Side-chain swaps in a nanobody against a Fundidesulfovibrio protein

The target was a carboxymuconolactone decarboxylase-like domain-containing protein from Fundidesulfovibrio, possibly represented here by just one domain.

Target sequence: MAEDRIEAGRAVLASLDPGNEAMLRQAFDQTAPGMTEMILGFFGDVYARPGLPLRERMLVTLAALAALGHAQPQIAAHVKNALNVGLTREEIAEVFMQVSGYAGFPAALNALATARAVFEQDS

Starting nanobody: QVQLQESGGGLVQPGGSLRLSCAASGSIFSDLAMGWYRQAPGKQRELVAAIGVRGRTYYADSVKGRFTISRDNAKNTVYLQMNSLKPEDTAVYYCTAFDIETNKLYWGQGTQVTVSS

Predicted complex (target, then binder):
């Protein structure tokens, strides 16, 4: 339902990291009013769909961000989220290795370097 | 469908302790990201503590150092240990489960915690 999309997105973001919504509101509510609601809506509209479990949605998320070649802050955030929902360091690395065949080695190596930095902080 | 049953609420003096339990059934417990929310009369519902499927925890600032969330996957149960309770902790406490396989959120019925001098 339309009113349920925000609540569904809130639940998805909380399952990835319960602090996600608060962080978005602190960062953007003054500068870009409504941006947090757009993000919540997106997660409700897409990630809350039953056809693909959350772990698999994170694999897709990481691959898409890596293929851009320039989204390192978003890669770092979603590597943390992926670990929180049970993806392993090995699985995350495999995603980025696979991206090299479709987006080239520089994009894949940038993503791997970003993941390595997150893994080192998480140790 | 996930079913959640809370227990352990009650009346306690300031400075006291309570342990809330929430038993989950109807899904694989290791796929459930678990949490506790509370709602005091006339106030908005707020997240108190959460524990992810891999055991990562989160606490609201108002309860850090006093409350501890934990999970026992063998018993399909999440716990909230509440120490050094204050009157402002008085609320109905709700257990939640988010199933990462179905992307659905479930709520318990709530258990009352009352801290009064």
């Amino acid at each position: 339902m339309a009113e349920d999309r925000i609540e569904a997105g809130r639940a998805v973001l909380a399952s990835l990291d319960p602090g996600n919504e608060a962080m978005l509101r602190q960062a953007f509510d003054q500068t870009a009013p409504g941006m947090t609601e757009m993000i919540l809506g997106f997660f409700g509209d897409v990630y809350a769909r039953p056809g693909l479990p959350l772990r698999e949605r994170m694999l897709v998320t990481l691959a898409a961000l890596a293929a851009l070649g320039h989204a390192q802050p978003q890669i770092a955030a979603h590597v943390k989220n992926a670990l929180n929902v049970g993806l392993t360091r090995e699985e995350i690395a495999e995603v980025f290795m696979q991206v090299s065949g479709y987006a080239g080695f520089p994009a894949a190596l940038n993503a791997l370097a970003t993941a390595r930095a997150v893994f080192e902080q998480d140790s | 469908q996930v079913q959640l049953q809370e227990s352990g609420g009650g009346l306690v003096q300031p400075g006291g302790s309570l342990r809330l339990s929430c038993a989950a059934s109807g899904s694989i417990f290791s796929d459930l990201a678990m949490g506790w929310y509370r709602q005091a009369p006339g106030k908005q519902r707020e997240l108190v503590a959460a524990i992810g499927v891999r055991g990562r925890t989160y606490y609201a600032d108002s309860v850090k150092g006093r409350f501890t969330i934990s999970r026992d996957n063998a018993k399909n149960t999440v716990y909230l240990q509440m120490n050094s309770l204050k009157p402002e902790d008085t609320a109905v406490y709700y257990c939640t489960a988010f199933d990462i396989e179905t992307n659905k959120l479930y709520w318990g019925q709530g258990t009352q915690v009352t801290v009064s001098s």

Residues are numbered sequentially along each chain, not by an antibody scheme. The site on the target comprised a helix bearing Ala11, Val12 and Ser15, the following loop with Asp17 and Pro18, the stretch from Tyr47 to Arg57, and a helix end around Val85. All structures and binding outcomes here were computer predictions, not measurements. Each variant was built on and compared with the incumbent, the best design up to that point.

The first variant had leucine in place of the nanobody's Ile100, a CDR3 residue that lay against target Leu54 and shared a backbone hydrogen bond with it. Predicted binding improved, and this became the incumbent. Leucine kept both interactions and also reached target Arg55 and Val85, while nanobody Asn103 gained a bond to the Leu54 backbone. Branching farther from the main chain probably suited this largely nonpolar patch.

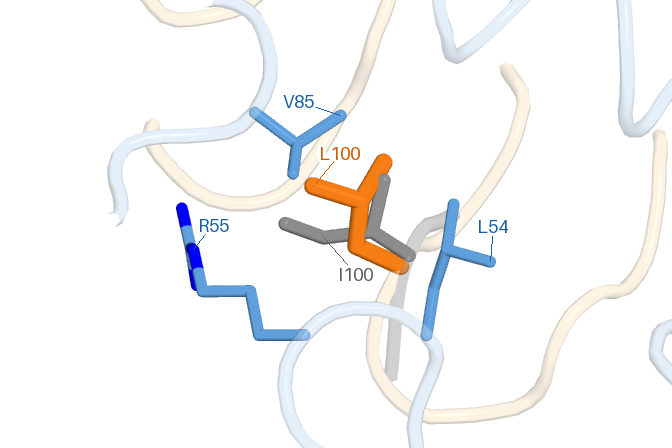
Leucine in place of Ile100 near target Leu54, Arg55 and Val85, with the old side chain gray, the new one orange and target residues blue. The close-ups each come from a single predicted structure, whose polar contacts are dashed; the discussion ignores those that don't recur across predictions.

Next came histidine in place of Asn103 in CDR3. The asparagine had hydrogen-bonded to the backbone of target Tyr47, Arg49, Leu52 and Leu54. Taken on its own, this swap appeared to disfavor predicted binding strongly, and it was dropped. No reliable binding pose emerged. A small amide can both donate and accept hydrogen bonds in a tight turn, and the larger ring probably could not match that geometry.

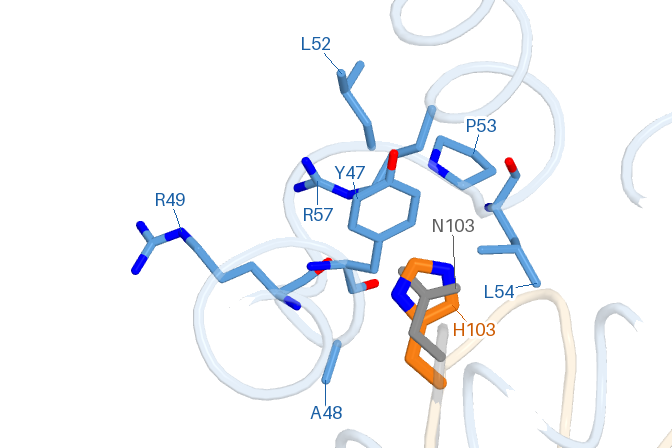
Histidine in place of Asn103, with target Tyr47, Arg49, Leu52 and Leu54.

Another variant had methionine in place of Arg54 in CDR2, which had rested on target Gly86 and hydrogen-bonded to the Leu83 backbone. It was a stronger predicted binder and became the incumbent. Methionine gave up the bond but lay against both Asn84 and Gly86. A flexible, uncharged chain may have fitted this helix end more comfortably.

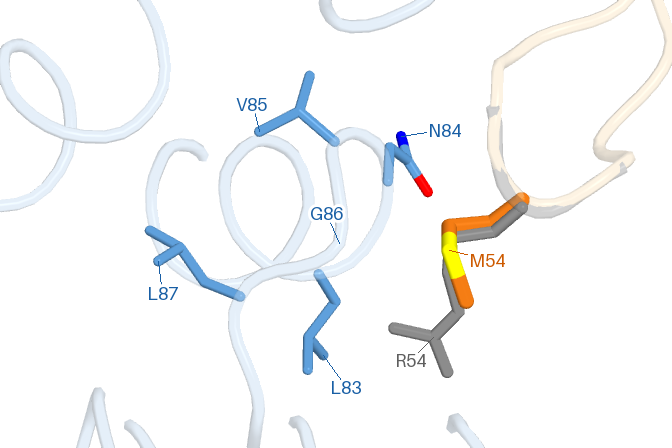
Methionine in place of Arg54, beside target Leu83, Asn84 and Gly86.

Three swaps then came together: lysine in place of Arg56 and glycine in place of Tyr58 in CDR2, and tyrosine in place of Phe98 in CDR3. On the target, the old residues had respectively formed a salt bridge with Asp17, covered Pro18 and Gly19, and rested on Ala11, Val12 and Ser15. Against the incumbent, predicted binding was stronger, so all three were carried forward. Lysine kept the bridge and settled against Asp17 and Pro18, glycine only grazed Pro18, and tyrosine kept the helix contacts. Nanobody Glu101 traded target Pro53 for a salt bridge with Arg55, and Asn103 lost its bond to Leu54. No single swap could be credited.

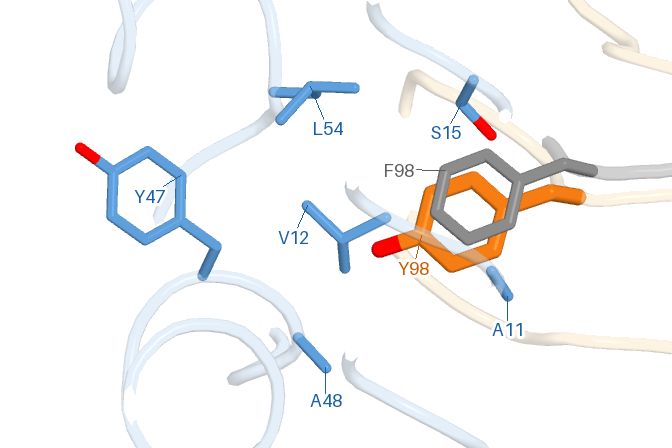
Tyrosine in place of Phe98, with target Ala11, Val12 and Ser15.

Alanine in place of Val53 altered a CDR2 residue that had leaned on target Val85. The prediction was that this weakened binding, and valine stayed. Alanine merely brushed Asn84, and although nanobody Met54 now reached Val85, it apparently did not make up for the lost hydrophobic contact.

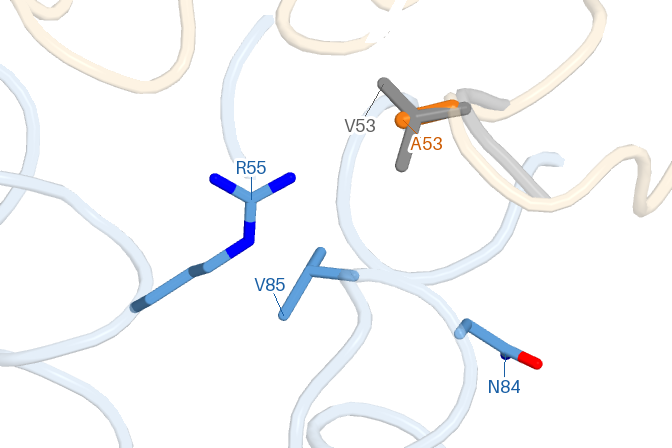
Alanine in place of Val53, near target Asn84 and Val85.

Aspartate in place of Glu101 shortened the CDR3 side chain that paired with target Arg55. This form performed on a par with the incumbent in the prediction and was not adopted. Aspartate scarcely reached Pro53 or Arg55, suggesting that this particular salt bridge contributed little.

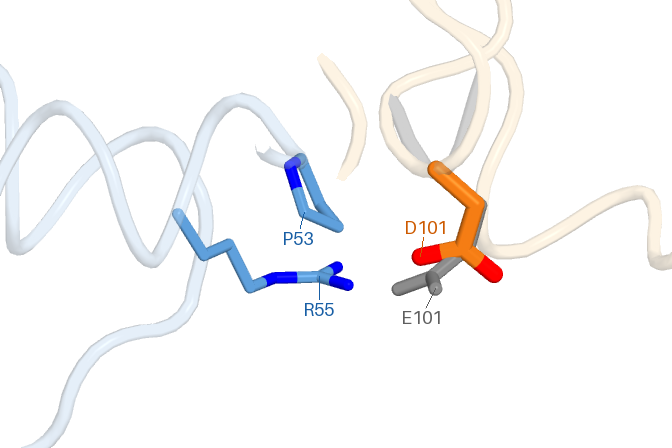
Aspartate in place of Glu101, near target Pro53 and Arg55.

The next variant combined alanine in place of Asp31 in CDR1 with histidine in place of Glu101 and glutamine in place of Leu105 in CDR3. Both acids had paired with target Arg55, and the leucine had touched Ala11. Predicted binding was severely impaired, and the set was discarded. Alanine made no lasting contact, histidine just grazed Pro53, glutamine still met Ala11, and nanobody Lys56 picked up Asn84. Removing both partners of Arg55 may have been costly, as may putting a polar group against Ala11, but the effects could not be separated.

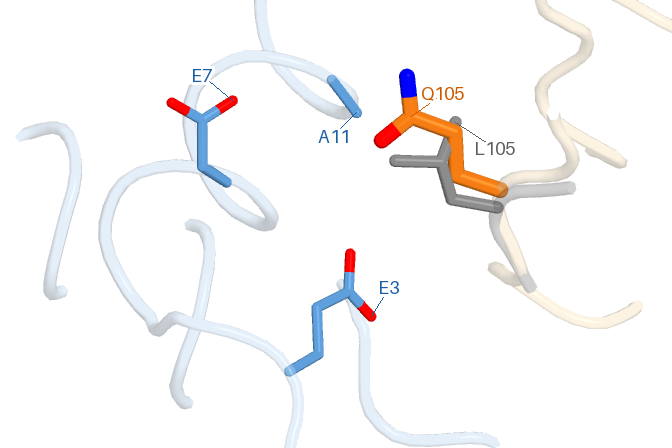
Glutamine in place of Leu105, with target Glu3, Glu7 and Ala11.

Valine in place of Ile51 and proline in place of Gly52, both in CDR2, were tried with alanine in place of Leu100. The first two residues had only skimmed target Pro18, whereas the leucine had covered Leu54 and Val85. Together the swaps strongly disfavored predicted binding, and none was kept. Valine made no stable contact, proline pressed on Pro18 and Asn84, and alanine held Leu54 but lost Val85. Nanobody Asp31 lost its salt bridge, Val53 left Val85, and Lys56 lay less closely on Asp17. Proline may have distorted the loop while alanine left a gap, though neither was tested alone.

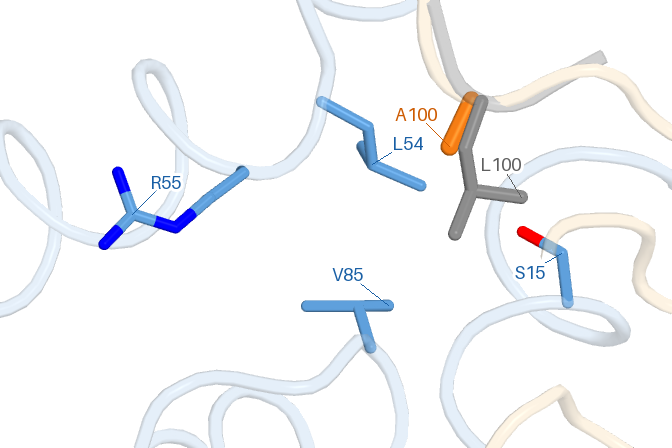
Alanine in place of Leu100, with target Leu54, Arg55 and Val85.

Histidine in place of Ala33 enlarged a CDR1 residue that sat against target Ser15. This variant was a much weaker predicted binder, so alanine remained. Histidine touched Ala14 and Ser15 and hydrogen-bonded to the Ala14 backbone, but nanobody Lys56 came off Pro18. The ring probably crowded a close approach, outweighing its new bond.

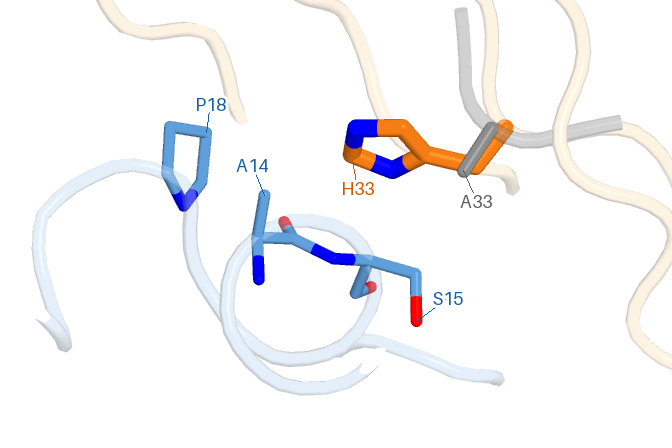
Histidine in place of Ala33, with target Ala14, Ser15 and Pro18.

Valine in place of Ala50 changed a CDR2 residue resting on target Pro18. Relative to the incumbent, computed binding was weaker, and the swap was set aside. Valine still met Pro18, but nanobody Leu105 left target Ala11 and Glu101 gained contact with Pro53. The extra bulk may have nudged the whole nanobody.

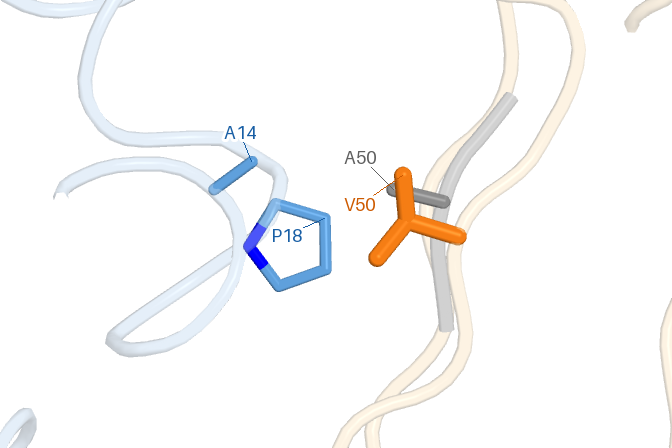
Valine in place of Ala50, beside target Ala14 and Pro18.

Threonine in place of Ser30 altered a CDR1 residue that hardly reached target Arg55. The expectation from the model was unchanged binding, and serine was retained. Threonine was equally peripheral, so its added methyl group presumably had little to act on.

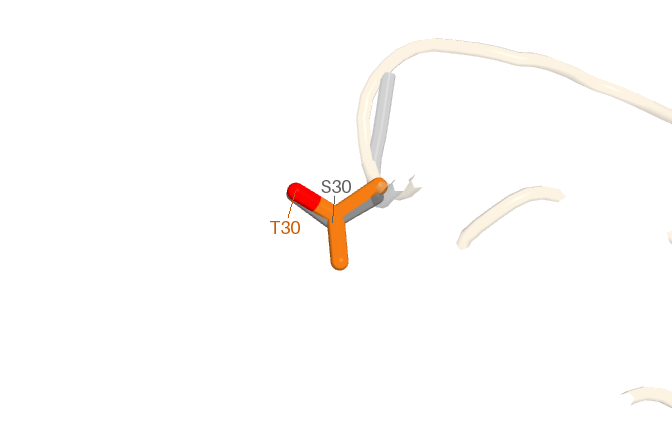
Threonine in place of Ser30, with no target residue near enough to be drawn.

Glutamine in place of Leu100 put an amide where leucine had contacted target Leu54 and Val85. This form was predicted to perform worse than the incumbent, which stood. Glutamine kept those contacts and the backbone bond, and added a hydrogen bond to the Val85 backbone. However, nanobody Asp31 and Glu101 both lost their bridges to Arg55. A polar tip seemed a poor exchange for leucine's hydrocarbon.

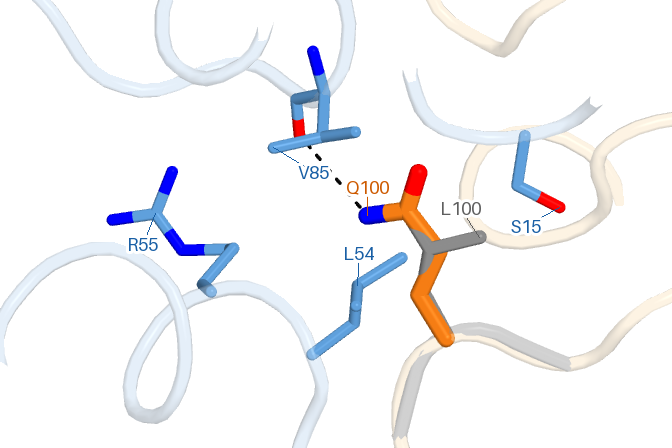
Glutamine in place of Leu100, with target Leu54, Arg55 and Val85.

Leucine in place of Gly58 added a side chain where CDR2 had only grazed target Pro18. Modelled binding was greatly impaired, and glycine stayed. Leucine lay on Pro18, but nanobody Lys56 lost its own contact there, and Glu101 exchanged its Arg55 bridge for Pro53. Bulk here probably displaced the neighboring lysine, although the starting design had accommodated tyrosine alongside Arg56.

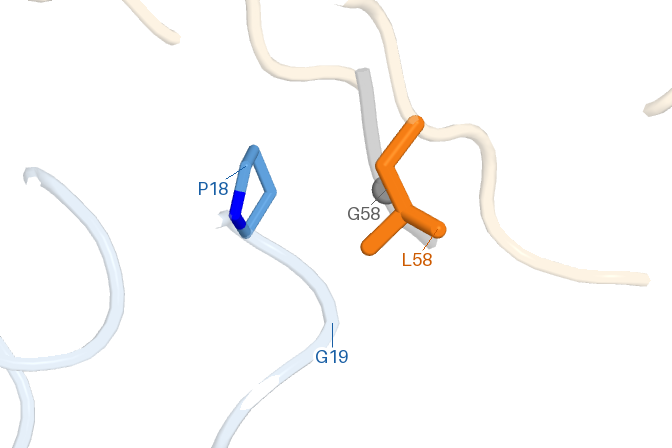
Leucine in place of Gly58, near target Pro18 and Gly19.

Arginine in place of Leu100 brought a charge to the position facing target Leu54 and Val85. By itself it appeared highly unfavorable for predicted binding and was not kept. Arginine held Leu54 and hydrogen-bonded to the Val85 backbone, but no longer nestled against that valine, and both salt bridges to target Arg55 disappeared. A positive charge probably suited neither the nonpolar patch nor the nearby Arg55.

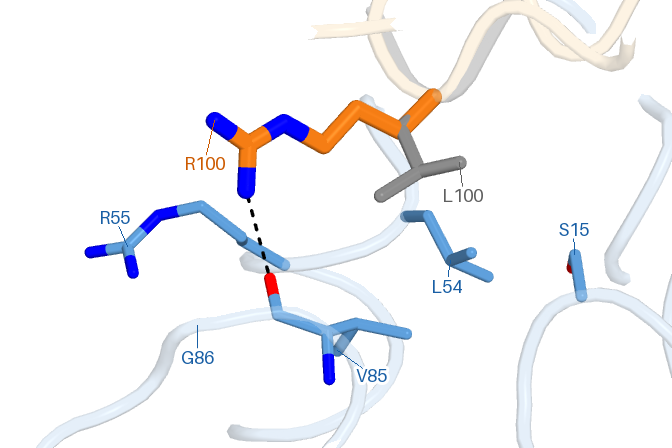
Arginine in place of Leu100, with target Leu54, Arg55, Val85 and Gly86.

Threonine in place of Ile51 changed a CDR2 residue with only a glancing contact to target Pro18. The variant was an equivalent binder in the prediction, and the incumbent remained. Threonine touched Pro18 just as lightly, suggesting that this side chain mattered little to the interface.

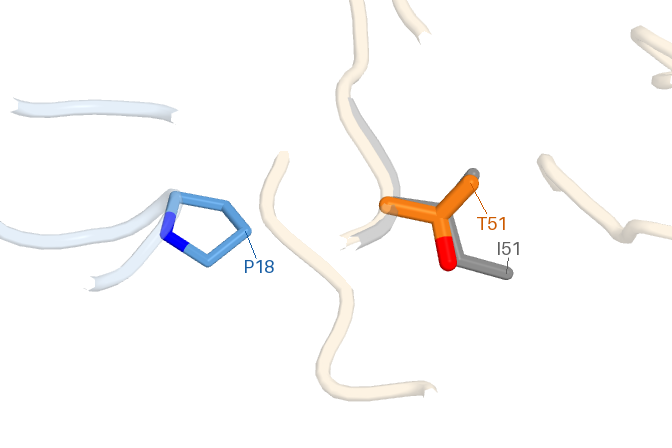
Threonine in place of Ile51, near target Pro18.

A CDR3 variant carried phenylalanine in place of Tyr98, isoleucine in place of Leu100 and lysine in place of Asn103. The old residues had engaged, respectively, the target's Ala11 helix, Leu54 and Val85, and the backbone of Tyr47, Arg49 and Leu52. Against the incumbent, predicted binding was far weaker, and the swaps were dropped. The model found no dependable pose. Lysine was the likeliest cause, since the other two swaps restored starting residues and replacing Asn103 had already proved disruptive, but it was not tested alone.

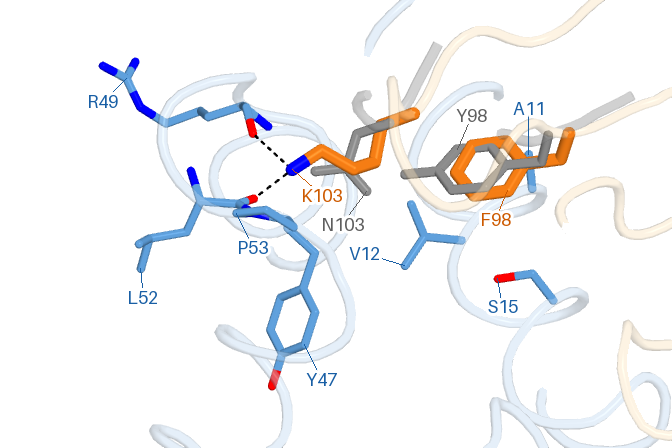
Lysine in place of Asn103 and phenylalanine in place of Tyr98, with target Ala11, Val12, Ser15, Tyr47, Arg49 and Leu52.

The best design overall was therefore the fourth variant, carrying Met54, Lys56, Gly58, Tyr98 and Leu100. Its predicted binding was far better than that of the starting nanobody, and its interface was modelled with confidence.

Final nanobody: QVQLQESGGGLVQPGGSLRLSCAASGSIFSDLAMGWYRQAPGKQRELVAAIGVMGKTGYADSVKGRFTISRDNAKNTVYLQMNSLKPEDTAVYYCTAYDLETNKLYWGQGTQVTVSS

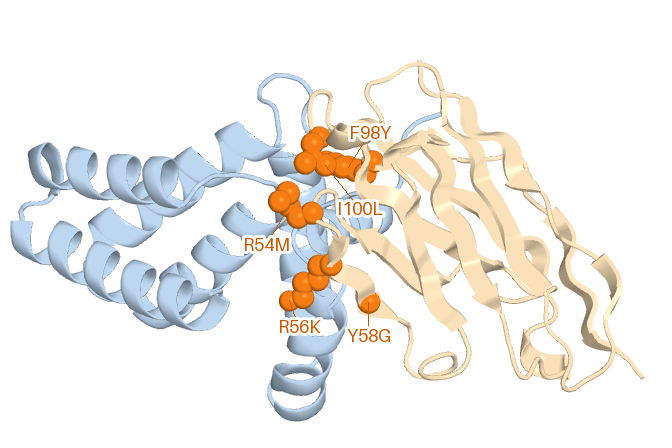
The final complex, with the target pale blue, the nanobody pale orange and side chains that differ from the start as orange spheres.

In sum, the predictions favored a nanobody with asparagine at 103 to bond with the target backbone at Tyr47, Arg49 and Leu52, leucine at 100 against Leu54 and Val85, and valine at 53 with methionine at 54 around the Val85 helix end. They favored small residues at nanobody positions 33, 50 and 58, facing target Ser15 and Pro18. The preferred design also had an aromatic ring at 98 and leucine at 105 on the Ala11 helix, a positive charge at 56 for Asp17, and acids near Arg55, though these requirements were less firmly established. Conservative change at 101 and threonine at 30 or 51 were tolerated. What the predictions disfavored was replacing Asn103, shrinking Val53, adding bulk at the small positions, or putting a polar or charged side chain at 100, even when it brought a new hydrogen bond.